Engineer: Which surface does this minibinder cover on ribosomal protein L21 from a Thermoleophilia bacterium?

The target: MYAVIEIAGKQQRVDQGRWFLVDQPEEQELETRVLLVVDGDKVVTGDDALKAKITLSKAGTVRIRGKRSMKFKTKEARSQKRMLGYRRTLVKVTCDKIAL

The starting binder: SEEEEEEDDGGFLKKVAEAVDKILKLAKKNPKAAKKELEKSKEKLVKLAKSREQKDFVKDAFEKVLKIIKKLMKKS

Folding the sequences together gives this model.
């Protein structure tokens, strides 16, 4: 059972019982909108997906070295990025339950 | 430099959700047409996917939608 939700301005696949990372401040509440739910052979979208309820839990934070998403592109000097905040903190969120 | 192209899916997951919705609505009216549209949309979205996980997601979701369509075809 999994869902696609919109959280923090991005779409995210969430699986029941698994965790994912959210790029938002730790103190900010988790605001979500359900776009799609797949439960076995049942597929729910549109207005019916809005009726789904997702239980999320904050499970701490994760620090990543800044620009982790850039590791495939460049390894030369990172001097241009030293002013932009070197470390990013992401909120670790566990999907506890997806209910239709 | 820029941010690594921002691992932004370009709204891929949203596009998949919208395609599924469209296909399921069509299936209520014409299951055979919905099956053709599903095959077309699946091919497009698999080609658009940037990772193996995205491709596997599209394949899984559309397989389940196809099962729904086949049930509708048997009842008609």
């Amino acid at each position: 059972m999994y869902a696609v939700i919109e959280i923090a301005g991005k779409q995210q696949r969430v699986d029941q019982g698994r965790w994912f990372l959210v790029d938002q401040p730790e103190e900010q509440e988790l605001e979500t909108r359900v776009l799609l739910v797949v439960d076995g052979d049942k597929v729910v979208t549109g207005d019916d997906a809005l009726k789904a309820k997702i239980t999320l839990s904050k499970a701490g934070t994760v620090r990543i070295r800044g620009k982790r998403s850039m590791k495939f592109k460049t390894k030369e000097a990172r001097s241009q990025k030293r002013m932009l905040g070197y470390r990013r903190t992401l909120v670790k969120v566990t999907c506890d339950k997806i209910a239709l | 430099s820029e941010e690594e192209e921002e691992e932004d899916d370009g709204g891929f997951l949203k596009k998949v959700a919208e395609a599924v919705d469209k296909i399921l609505k069509l299936a209520k009216k014409n299951p055979k047409a919905a099956k053709k549209e599903l095959e077309k949309s699946k091919e497009k979205l698999v080609k658009l996917a940037k990772s193996r996980e995205q491709k596997d997601f599209v394949k899984d979701a559309f397989e389940k939608v196809l099962k729904i369509i086949k049930k509708l075809m048997k009842k008609s």

Analyst: A largely hydrophobic patch of strands, including target Tyr2, Val4, Leu35, Leu36 and Val43, with polar neighbours. The binder lays its first and third helices across it. Every structure and outcome here is computed, not measured.

Engineer: The start is our reference. Binder Glu4, in the N-terminal loop, grazes target Lys67, and first-helix Leu24 rests on target Val43. How does Glu4Met/Leu24Tyr fare?

Analyst: Worse, in the prediction. The pose shifts, Met4 finds no steady partner, and Tyr24 only brushes target Thr45. The ring may fit poorly.

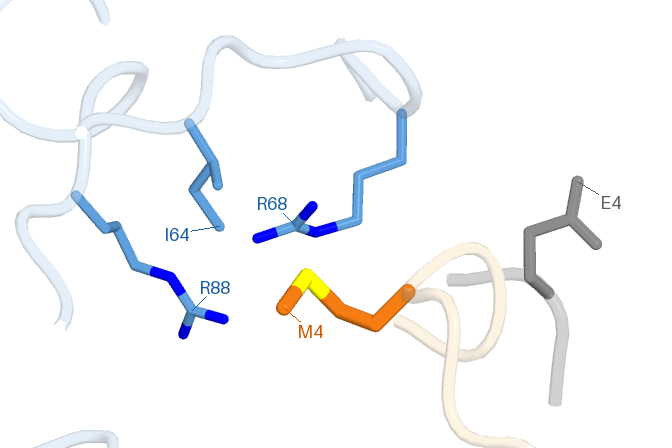
Glu4Met near target Ile64, Arg68 and Arg88, with the old binder overlaid on the new pose (old side chain gray, new orange, target blue). Throughout, dashed lines are the polar contacts of just the one model drawn; a bond that most other predictions lack is treated as absent in the text.

Engineer: In the third helix, Lys64 meets target Val38 and Gly40, and Lys67 salt-bridges target Asp41. Does Lys64Ser/Lys67Tyr hurt?

Analyst: No, it's predicted to be essentially neutral. Ser64 keeps a hydrogen bond to that glycine's backbone and Tyr67 lies against the aspartate, so the salt bridge seems dispensable.

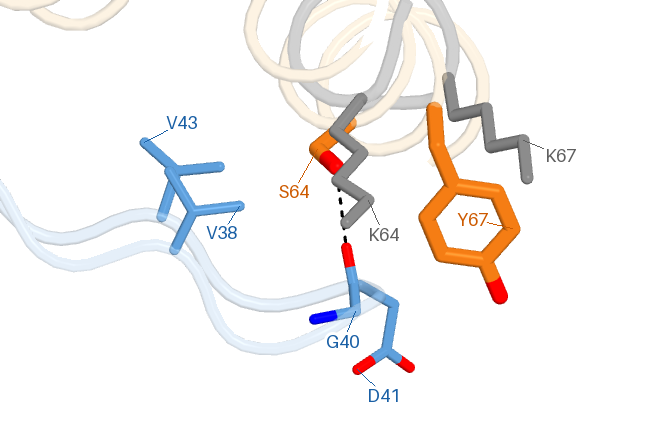
Lys64Ser/Lys67Tyr beside target Val38, Gly40, Asp41 and Val43.

Engineer: Third-helix Ala61 skims target Tyr2. Would Ala61His/Lys67Arg, also replacing that bridging lysine, be a setback?

Analyst: Yes, a large predicted one, with no reliable pose. Arginine keeps the charge, so crowding by histidine is my guess.

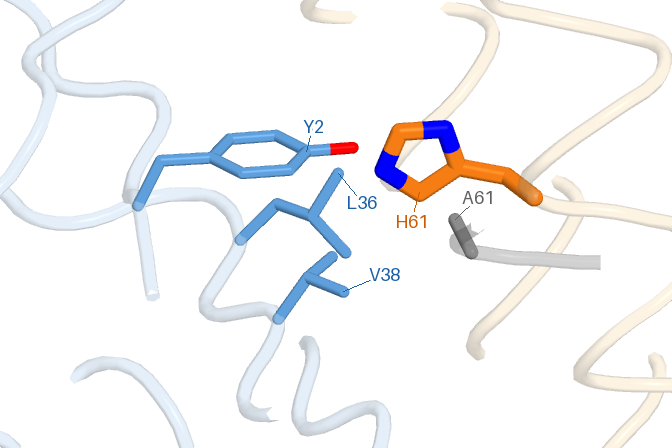
Ala61His beside target Tyr2, Leu36 and Val38.

Engineer: Loop residues Ser1 and Glu7 lack steady partners, while third-helix Ile68 contacts target Val43. Is Ser1Asp/Glu7Ile/Ile68Gly tolerated?

Analyst: No, predicted affinity drops. The pose moves, Ile7 reaches target Lys10, and Asp1 and Gly68 hold nothing. Glycine removes hydrophobic contact and may loosen the helix.

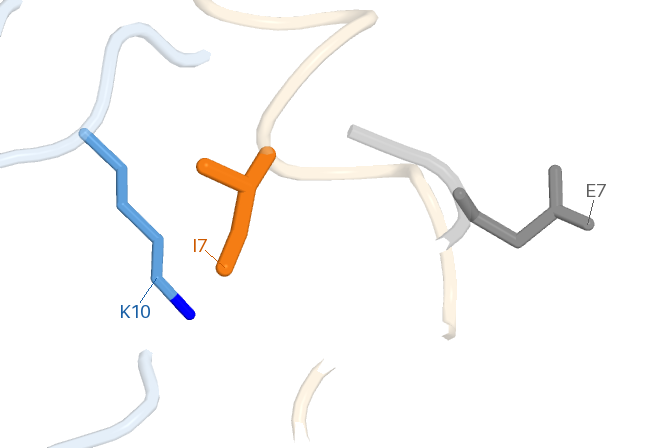
Glu7Ile near target Lys10, with the old binder overlaid on the new pose.

Engineer: First-helix Ala17 sits on target Leu35. How does Glu4Asn/Ala17Val compare, changing the loop glutamate too?

Analyst: It's predicted to fare better and becomes the reference. In a shifted pose, Val17 reaches target Val4, Leu35 and Leu36, while Asn4 grazes target Arg65. Fuller hydrophobic packing plausibly helps, though neither change is isolated.

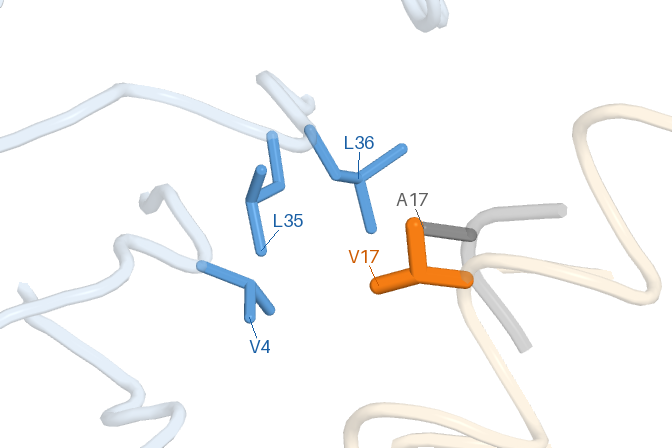
Ala17Val against target Val4, Leu35 and Leu36.

Engineer: Ser1 now brushes target Val62 and Arg63, first-helix Leu13 lies along target Gln11, Gln12 and Arg13, and Val17 covers that hydrophobic trio. Does Ser1Val/Leu13Gln/Val17Glu hurt?

Analyst: Yes, predicted binding suffers badly, and no dependable pose emerges. Burying polar groups, especially a charge, is probably costly.

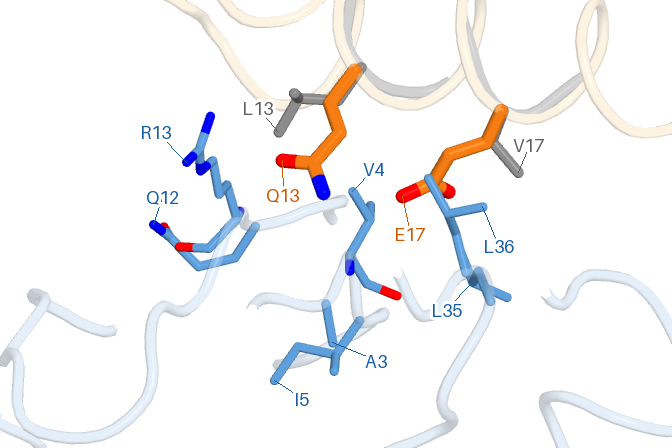
Leu13Gln/Val17Glu overlaid on the earlier pose, near target Val4, Gln12, Arg13, Leu35 and Leu36.

Engineer: In the third helix, Phe57 covers target Tyr2, Val4 and Leu36, and Val65 meets target Val43. Would Phe57Tyr/Val65Thr set us back?

Analyst: Yes, modelled binding worsens. Tyr57 keeps those partners, but Thr65 nearly loses its valine. Either new hydroxyl may suit these oily surroundings poorly.

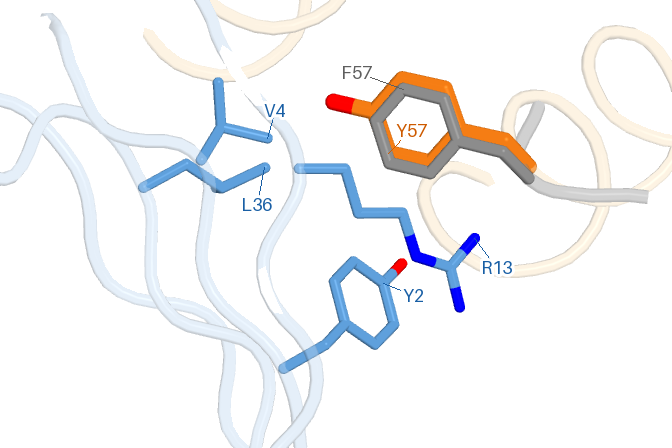
Phe57Tyr among target Tyr2, Val4, Arg13 and Leu36.

Engineer: Ser1 and Glu6 make glancing loop contacts, while Lys64 touches target Val38 and Asp41 and hydrogen-bonds to Gly40. Is Ser1Ile/Glu6Asp/Lys64Thr tolerated?

Analyst: No, computed affinity falls. The pose shifts and both loop positions disengage. Thr64 touches target Val38, Asp41 and Val43 but lacks the backbone bond that serine kept, which may matter.

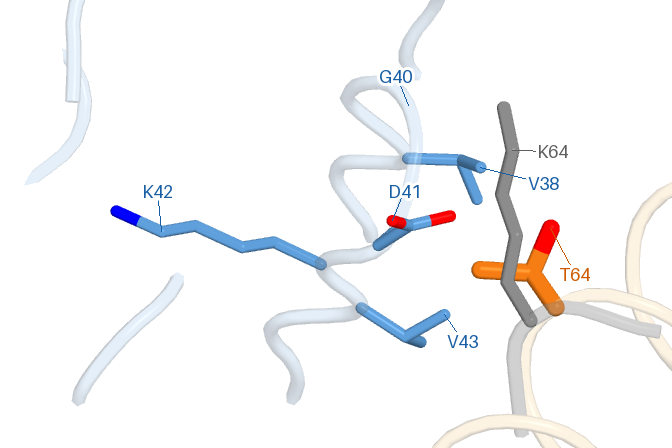
Lys64Thr beside target Val38, Gly40, Asp41 and Val43.

Engineer: First-helix Asp21 hydrogen-bonds to target Thr45, and Phe57 has its three partners. How does Asp21Glu/Phe57Tyr fare?

Analyst: Far worse, as predicted binding goes. Glu21 still touches the threonine but loses the bond, perhaps being too long. In the shifted pose, Tyr57 keeps target Tyr2 but trades Val4 and Leu36 for Arg13.

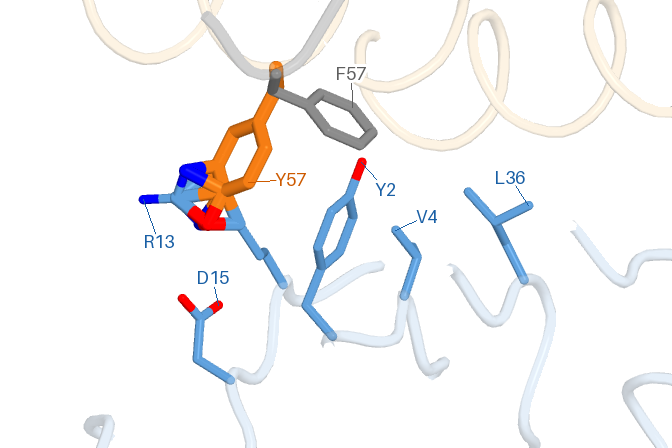
Phe57Tyr near target Tyr2, Val4, Arg13 and Leu36.

Engineer: First-helix Lys14 leans on target Gln11, while Glu7 and second-helix Lys40 have no steady contact. Before I order Glu7Leu/Lys14Leu/Lys40Arg, does it hurt?

Analyst: No, it's predicted to help, and becomes the reference. Leu14 keeps the glutamine and the other two remain free, so contacts explain little. Removing a positive charge that started near target Arg33 might ease repulsion.

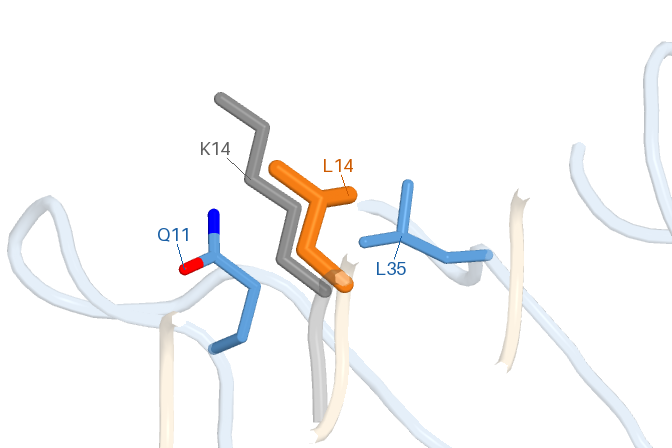
Lys14Leu beside target Gln11 and Leu35.

Engineer: Val17 and Phe57 share target Val4 and Leu36. Would Val17Ile/Phe57Asn be a step backward?

Analyst: Yes, a big one in the model. Ile17 keeps valine's partners, but Asn57 leaves the patch to hydrogen-bond with target Arg13, and binder Lys64 loses its backbone bond. The missing ring is the likelier cause.

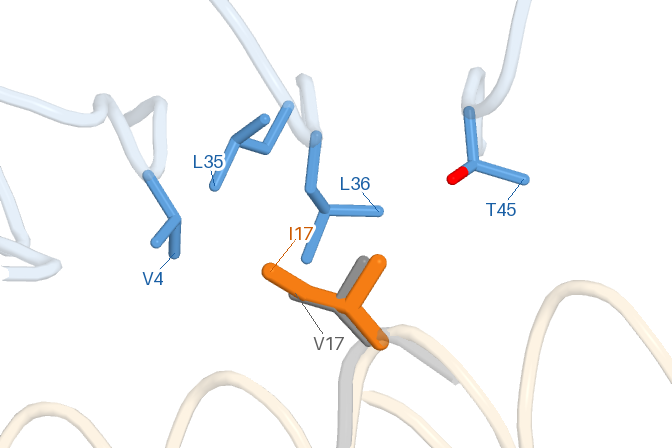
Val17Ile near target Val4, Leu35, Leu36 and Thr45.

Engineer: Leu14 rests on target Gln11, and Leu24 now just skims target Val43 and Thr45. Is Leu14His/Leu24Gln tolerated?

Analyst: No, predicted affinity declines. His14 keeps its partner and Gln24 gains a hydrogen bond to the threonine. That bond may not repay the loss of two nonpolar side chains.

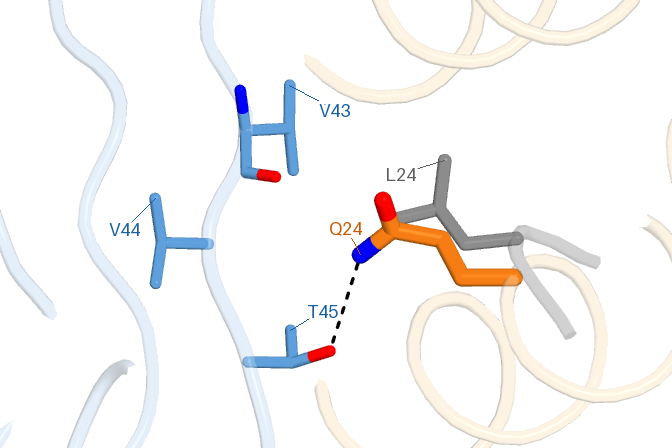
Leu24Gln beside target Val43, Val44 and Thr45.

Engineer: Third-helix Asp60 hydrogen-bonds to target Tyr2, beside the patch under Val17 and Phe57. How does Val17Ile/Phe57Asp/Asp60Glu compare?

Analyst: It's predicted to fare much worse. The binder shifts, Ile17 retains only target Leu35, Asp57 meets target Arg13, and Glu60 loses the tyrosine bond. New hydrogen bonds elsewhere apparently cannot replace the hydrophobic packing.

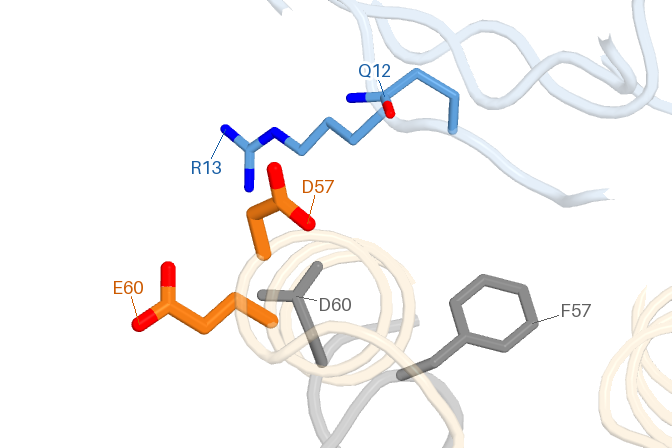
Phe57Asp/Asp60Glu near target Gln12 and Arg13, with the old binder overlaid on the new pose.

Engineer: Does Phe57Gln/Val65Ala hurt, replacing the ring over target Tyr2, Val4 and Leu36 and the valine against target Val43?

Analyst: Yes, expected binding suffers greatly. Gln57 only grazes target Tyr2 and Arg13, and Ala65 hardly reaches Val43. Both probably leave nonpolar surface uncovered.

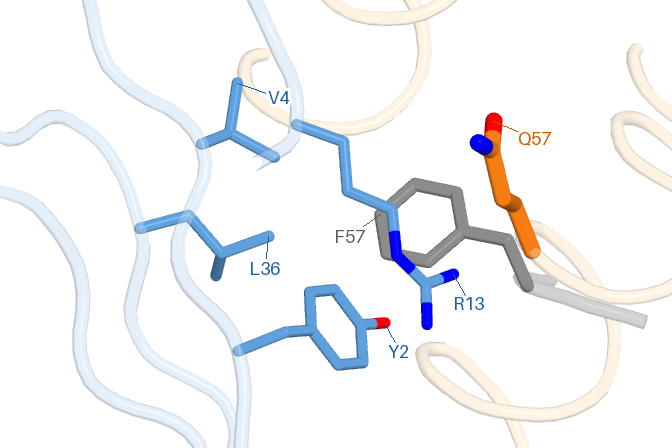
Phe57Gln near target Tyr2, Val4, Arg13 and Leu36.

Engineer: Ala61 still skims target Tyr2, and Lys71, further along that helix, has no steady partner. Would Ala61Val/Lys71Arg be a setback?

Analyst: No, a predicted advance, and the new reference. Val61 lightly touches target Tyr2 and Val38, and Arg71 target Asp41, while Phe57 loses target Leu36. Binder Ser1 and Glu2 now hydrogen-bond to target Trp19, and Glu2 salt-bridges target Arg18. Valine may fill a small gap, but the local contacts don't explain the loop's docking.

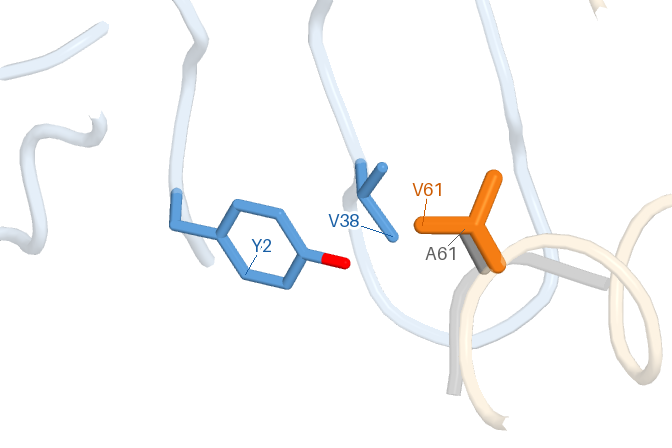
Ala61Val beside target Tyr2 and Val38.

Engineer: Ser1 has that backbone bond to target Trp19, and Val65 still meets target Val43. Is Ser1Tyr/Val65Ile tolerated?

Analyst: No, predicted affinity falls sharply. Yet Tyr1 keeps the bond and adds target Gly17, Thr94 and Asp96, while Ile65 keeps its partner. The contacts offer no explanation.

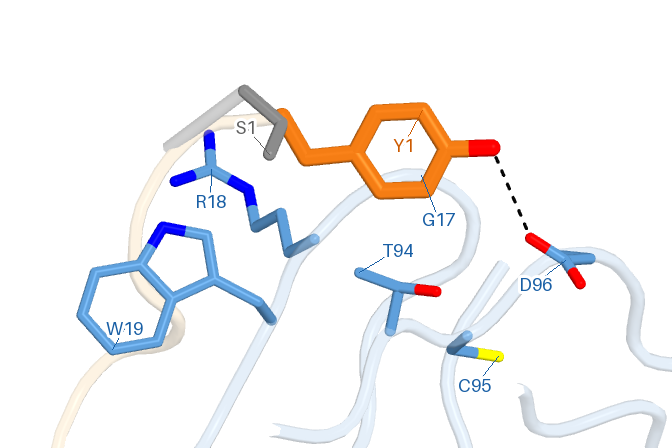
Ser1Tyr near target Gly17, Trp19, Thr94 and Asp96.

Engineer: First-helix Lys15 and Lys22 have no steady target contact. How does Lys15Pro/Lys22Arg fare?

Analyst: Worse, by prediction. Neither gains a partner. Binder Phe57 and Val61 pack more, but the loop's bonds to target Arg18 and Trp19 vanish. Proline may distort the helix next to that loop.

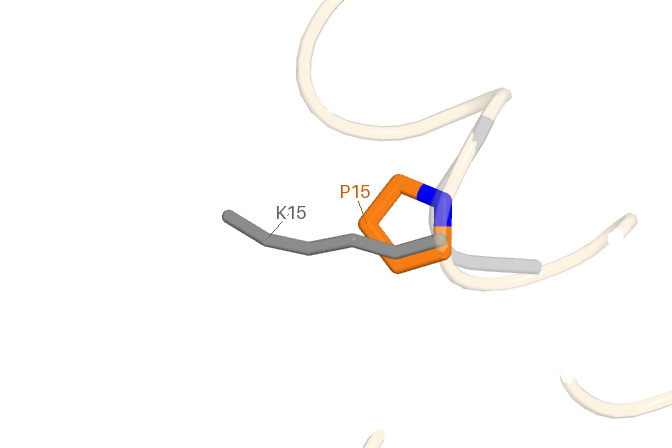
Lys15Pro, with no target residue close enough to draw.

Engineer: Which design comes out best overall?

Analyst: The one carrying Glu4Asn/Glu7Leu/Lys14Leu/Ala17Val/Lys40Arg/Ala61Val/Lys71Arg. It is predicted to bind far better than the start, with a confidently modelled interface.

Its sequence: SEENEELDDGGFLLKVVEAVDKILKLAKKNPKAAKKELERSKEKLVKLAKSREQKDFVKDVFEKVLKIIKRLMKKS

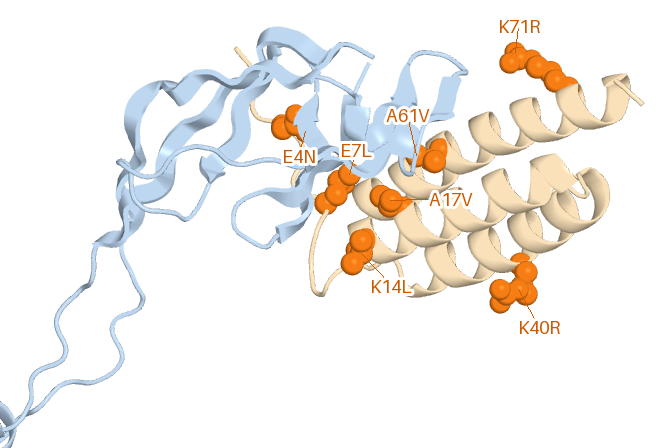
The final complex, target pale blue and binder pale orange, with changed side chains as orange spheres.

Engineer: So what does this target want?

Analyst: The predictions favor hydrophobic cover for target Tyr2, Val4, Leu35 and Leu36, from binder Leu13, Val17 and Phe57, with compact Val61 nearby. Binder Leu24, Val65 and Ile68 cover target Val43, and Leu14 suits target Gln11.

At the rim, they favor short hydrogen-bonding side chains, binder Asp21 to target Thr45 and Asp60 to target Tyr2, plus a donor at binder position 64 for the target's Gly40 backbone. In the final model, binder Glu2 and Glu5 pair with target Arg18 and Arg13, while Asn4 hydrogen-bonds to target Asp15 and Trp19.

They disfavor polar replacements in the hydrophobic centre, histidine at binder position 61, and proline or glycine in the contacting helices. Since changes always came in groups, each single-position preference remains an inference.